User: Which surface of the target does this antibody Fv cover? The target is FlhD, a flagellar transcriptional regulator from Paraburkholderia.

Target sequence: MQDRTLTKKSDSLQAIAAFNQSYLLLAQRMLAEDREQAKRALGLSDSMATRICSLTASEIEVLAESSDVICQFRVDAAPGRA

Starting antibody: VH: EVKLLESGPGLVQPSQTLSLTCTVSGFSLTSYSVSWVRQPPGKGLEWIAAIWLGGLKDYNSALKSRLSINRDTSKSQVFLKMNSLQTEDTAIYFCTRLSAFDPFAYWGPGTMVTVSS VL: DIQMTQSPPSLSASLGDKVTITCQASQDTGKYLAWYQQKPGKAPRQLIRYTSTLELGTPSRFSGSGSGRDFSFSISNVASEDIASYYCLQSVDLYTFGAGTKLEIK

Reply: It covers a mostly helical patch running from Thr50 to Val62, along with Ala32 and Arg35. CDR-H2 faces Ala32, Arg35, Thr50, Cys53 and Ser54, while CDR-H3 meets Ser54, Leu55, Glu59 and Val62. VH Tyr32 rests on Thr56, and VL Tyr32 on Arg51.

Antibody residues carry VH or VL and are numbered sequentially along each chain; unlabelled residues belong to FlhD. All structures and binding effects here are model predictions, and experiments might show otherwise. Each variant is compared with the template, the best design so far.

User: What does VH p.Leu53Ile do?

Reply: It is predicted to be harmless, with no real gain. This CDR-H2 leucine only grazes Cys53, Leu55 and Thr56, and isoleucine is similarly distant, though it also brushes Ser54. The starting design remains the template.

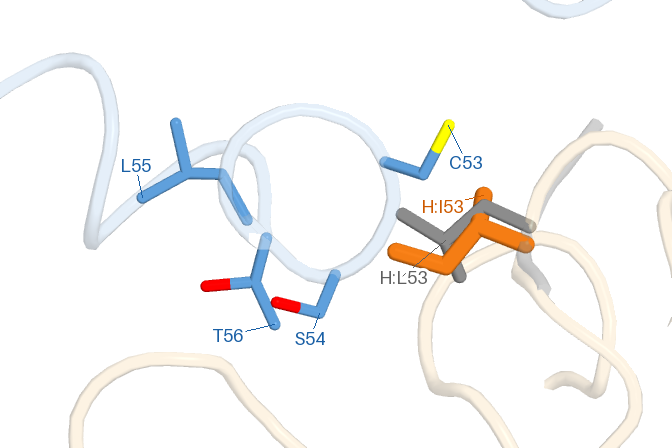
VH p.Leu53Ile near target Cys53, Ser54, Leu55 and Thr56, with the old side chain gray, the new one orange and target residues blue. Here and below, any dashes link polar atoms that lie close in one sampled model; a bond that most other predictions lack is treated as absent in the text.

User: And its neighbor, with VH p.Trp52Phe?

Reply: This variant outperforms the template in silico and replaces it. Both rings lie against Thr50, Cys53 and Ser54, so the differences are elsewhere. VH Asp58 gains a hydrogen bond to Thr50, VH Leu56 trades Ala32 for Cys53, and VL Asp93 reaches Ser47. The smaller ring may let surrounding residues settle closer.

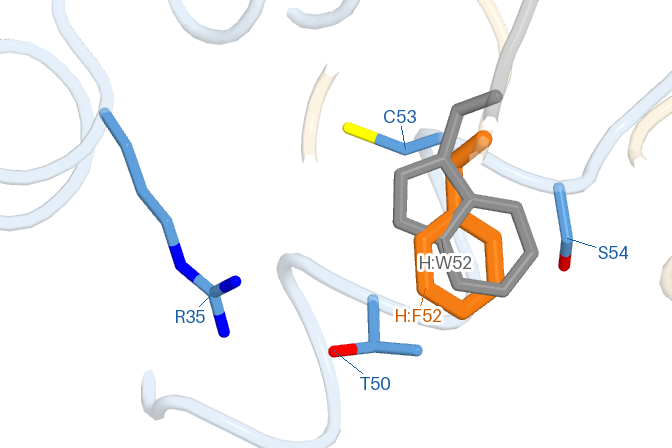
VH p.Trp52Phe with target Arg35, Thr50, Cys53 and Ser54.

User: How does VH p.Phe101Lys fare in CDR-H3?

Reply: It is a far poorer predicted binder. The phenylalanine leans on Glu59 and Val62 while its backbone hydrogen-bonds to Glu59. With lysine, the complex cannot be modelled reliably. A positive charge might seem suited to Glu59, but apparently it cannot replace the ring's broad nonpolar surface.

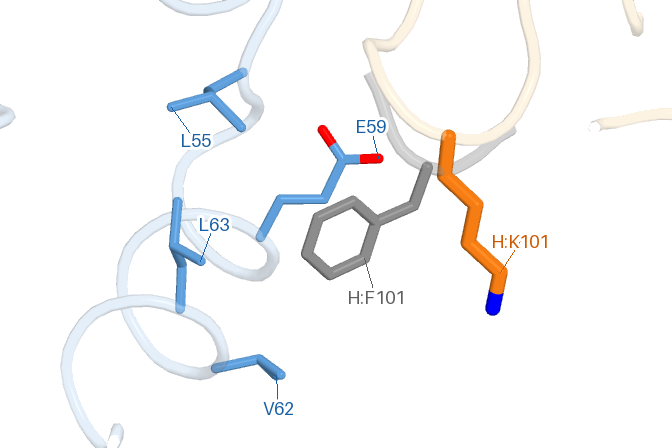
VH p.Phe101Lys with target Leu55, Glu59, Val62 and Leu63.

User: What about VH p.Phe101Gly?

Reply: Predicted affinity is much lower here too, and the binding arrangement is again uncertain. Glycine could in principle keep the backbone bond, but it offers Val62 no side chain and may loosen the loop. Both substitutions point to a need for hydrophobic bulk, so VH Phe101 stays.

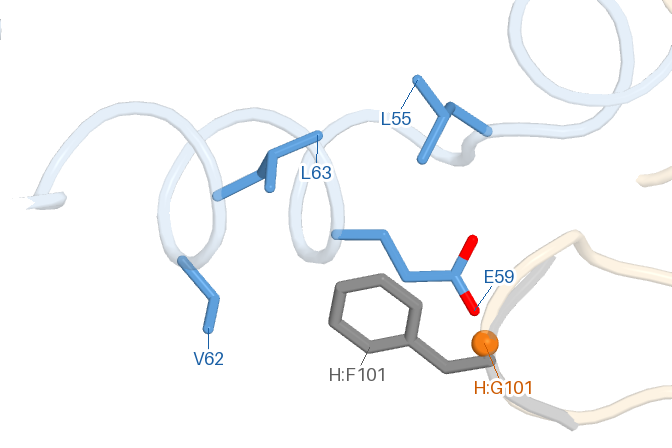
VH p.Phe101Gly with target Leu55, Glu59, Val62 and Leu63.

User: What happens with VH p.Asp58Tyr?

Reply: The mutation is predicted to be very harmful. In the template, this CDR-H2 aspartate forms a salt bridge with Arg35 and a hydrogen bond with Thr50. The variant has no dependable placement on the target, plausibly because tyrosine removes the charge and crowds a site suited to a short side chain.

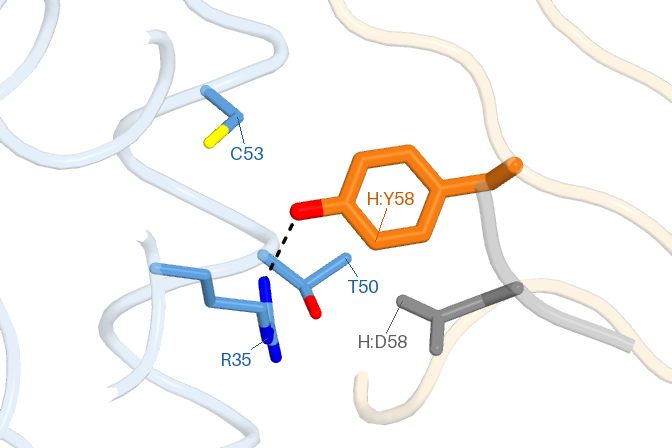
VH p.Asp58Tyr with target Arg35, Thr50 and Cys53.

User: In the light chain, what does VL p.Tyr32Gln change?

Reply: Predicted affinity is about the same, and the template stands. The CDR-L1 tyrosine rests against Arg51, whereas glutamine only skims it. Aromatic rings often pair well with arginine, but this pairing seems to contribute little.

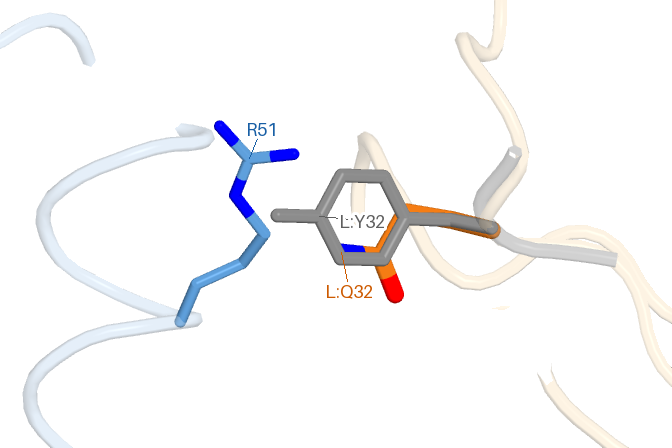
VL p.Tyr32Gln beside target Arg51.

User: And VL p.Ser91Gln?

Reply: That variant underperforms in silico. Serine and glutamine alike make only glancing contact with Arg51 from CDR-L3. Elsewhere, VH Leu56 loses its contact with Leu31, and VL Asp93 leaves Ser47. The longer side chain may shift the Fv without adding a useful interaction.

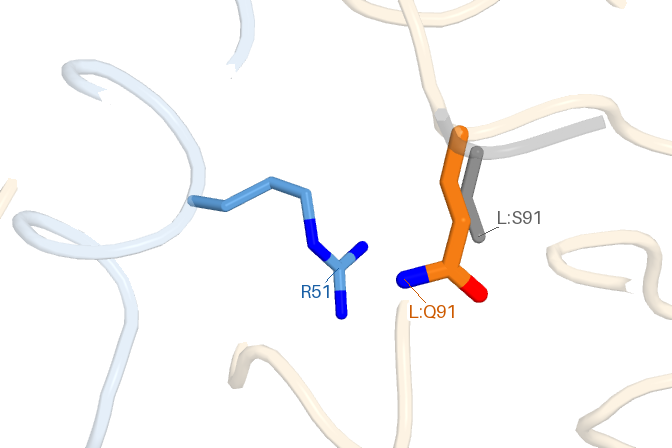
VL p.Ser91Gln beside target Arg51.

User: How does VH p.Ala100Val compare?

Reply: It is expected to be a much weaker binder. This CDR-H3 alanine nestles against Ser54 and Leu55, with its backbone hydrogen-bonded to Glu59 and to the backbone of Ser54. Valine adds contact with Arg51 and keeps the rest, except for the Ser54 backbone bond. Branching so near the main chain probably hinders that close approach.

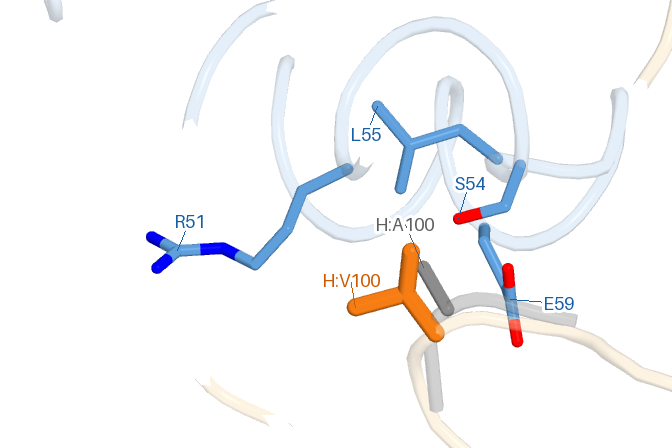
VH p.Ala100Val with target Arg51, Ser54, Leu55 and Glu59.

User: What is the effect of VH p.Ser31Leu in CDR-H1?

Reply: Predicted affinity is lower, so serine stays. Either residue sits at the fringe of the interface, scarcely reaching Thr56, and the contacts do not explain the drop.

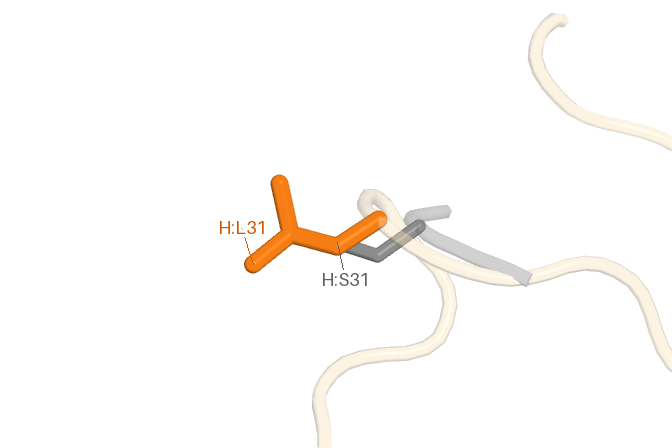
VH p.Ser31Leu, with no target residue close enough to be drawn.

User: And VH p.Ser99Asn?

Reply: The variant underperforms badly in silico. The CDR-H3 serine hydrogen-bonds to Glu59, while asparagine leaves the docking unresolved. An amide can also donate hydrogen bonds, but its greater length and different geometry may not fit where the small hydroxyl does.

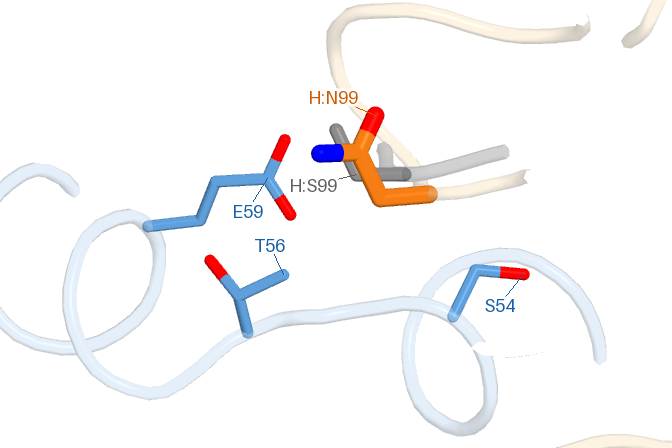
VH p.Ser99Asn with target Ser54, Thr56 and Glu59.

User: What does VH p.Gly54Ile do in CDR-H2?

Reply: It gives a better predicted binder, which becomes the template and also carries VH Phe52. Glycine hardly reaches Ala32, whereas isoleucine fits against Gln28, Ala32 and Cys53. Next door, VH Leu53 now rests on Thr56. The new side chain seems to fill a vacant, partly nonpolar space between two target helices.

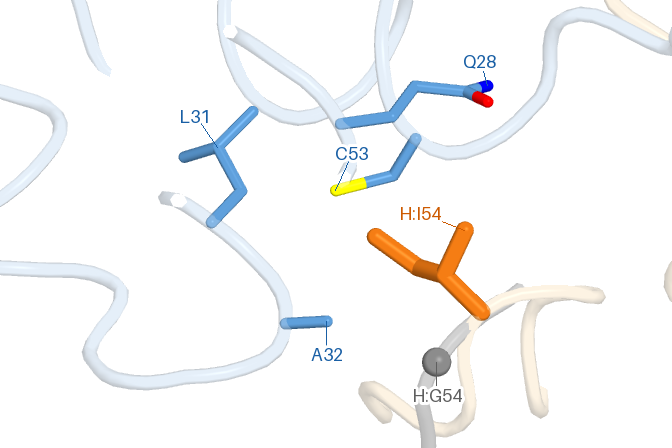
VH p.Gly54Ile with target Gln28, Leu31, Ala32 and Cys53.

User: What about VH p.Ile54Phe at that position?

Reply: This is expected to be a far weaker binder than the isoleucine template. Phenylalanine still meets Gln28 and Ala32 but misses Cys53, and VH Leu53 comes away from Thr56. Shape appears to matter as well as hydrophobicity, with the rigid ring perhaps too large to sit as deeply.

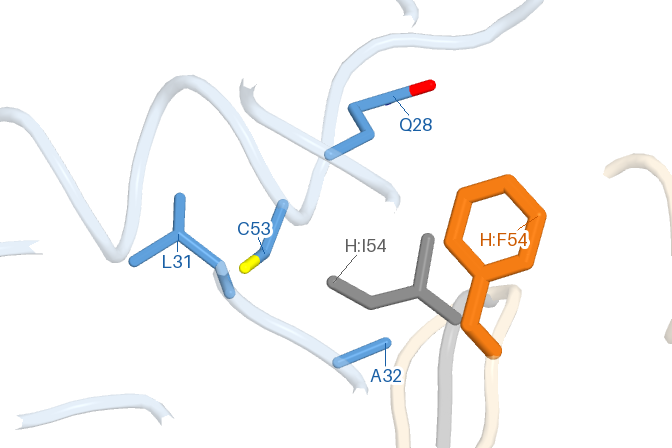
VH p.Ile54Phe with target Gln28, Leu31, Ala32 and Cys53.

User: How does VH p.Phe52Ile fare?

Reply: It is predicted to be harmful. Phenylalanine spans Thr50, Cys53 and Ser54, but isoleucine keeps only Cys53. The salt bridge from VH Asp58 to Arg35 disappears, as does the contact between VH Leu56 and Leu31. New contacts from VH Leu53 to Ser54 and from VH Phe101 to Leu55 do not compensate. Since tryptophan also spans that patch, a flat aromatic face seems to suit it, with phenylalanine the preferred size.

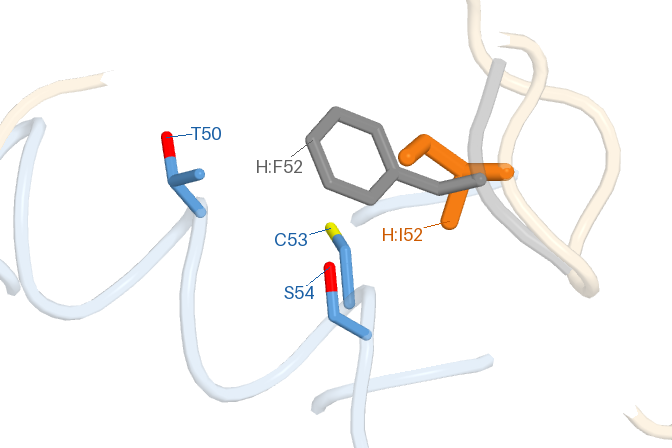
VH p.Phe52Ile with target Thr50, Cys53 and Ser54.

User: And VL p.Asp93Asn in CDR-L3?

Reply: It performs on a par with the template in silico and is not carried forward. Aspartate and asparagine both sit against Ser47, which suggests that this contact does not need a negative charge.

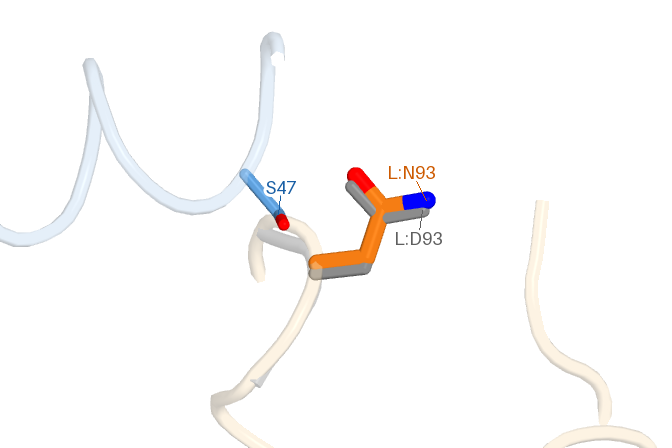
VL p.Asp93Asn beside target Ser47.

User: What comes of VH p.Ala100Met?

Reply: Predicted affinity is essentially unchanged, so alanine stays. Methionine preserves alanine's contacts, including the backbone bond to Ser54, and adds another hydrogen bond to Ser54 and a contact with Arg51. Meanwhile, VH Phe101 moves from Val62 to Leu55 and Leu63. Methionine is longer than valine but unbranched, supporting the inference that valine's problem is its branching.

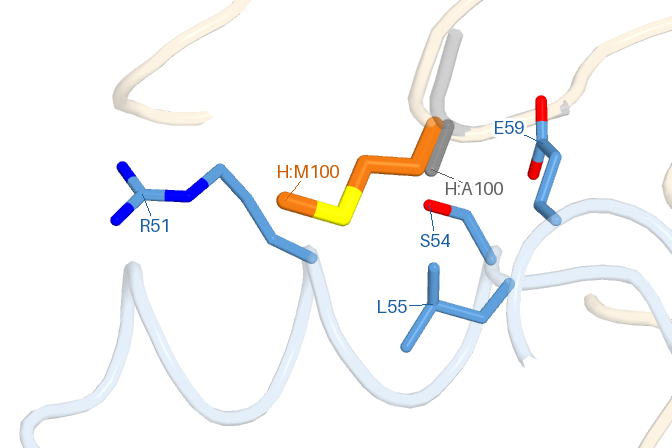
VH p.Ala100Met with target Arg51, Ser54, Leu55 and Glu59.

User: Which design comes out best overall?

Reply: The one carrying VH p.Trp52Phe/p.Gly54Ile. It is expected to be a much stronger binder than the starting design, although confidence in its modelled interface is only moderate.

Final sequence: VH: EVKLLESGPGLVQPSQTLSLTCTVSGFSLTSYSVSWVRQPPGKGLEWIAAIFLIGLKDYNSALKSRLSINRDTSKSQVFLKMNSLQTEDTAIYFCTRLSAFDPFAYWGPGTMVTVSS VL: DIQMTQSPPSLSASLGDKVTITCQASQDTGKYLAWYQQKPGKAPRQLIRYTSTLELGTPSRFSGSGSGRDFSFSISNVASEDIASYYCLQSVDLYTFGAGTKLEIK

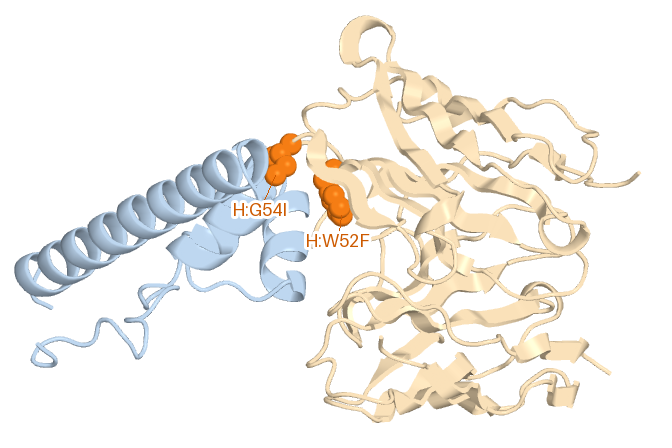
The whole final complex, with the target pale blue, the binder pale orange and the side chains that differ from the start as orange spheres.

User: So what does this target want from a binder?

Reply: The predictions favor an interface carried by CDR-H2 and CDR-H3. In CDR-H2, they prefer a modest aromatic ring at VH 52 over Thr50, Cys53 and Ser54, and a branched aliphatic side chain at VH 54 against Gln28, Ala32 and Cys53. A short acidic residue at VH 58 pairs with Arg35 and Thr50.

In CDR-H3, they favor a small hydroxyl at VH 99 for Glu59, an unbranched residue at VH 100 that preserves the backbone bond to Ser54, and a hydrophobic ring at VH 101 by Glu59 and Val62. VH 53, VL 32 and VL 93 each tolerate the one substitution tried.

The predictions argue against losing the ring at VH 52 or VH 101, placing one at VH 54 or VH 58, branching near the backbone at VH 100, and enlarging the serines at VH 31, VH 99 or VL 91.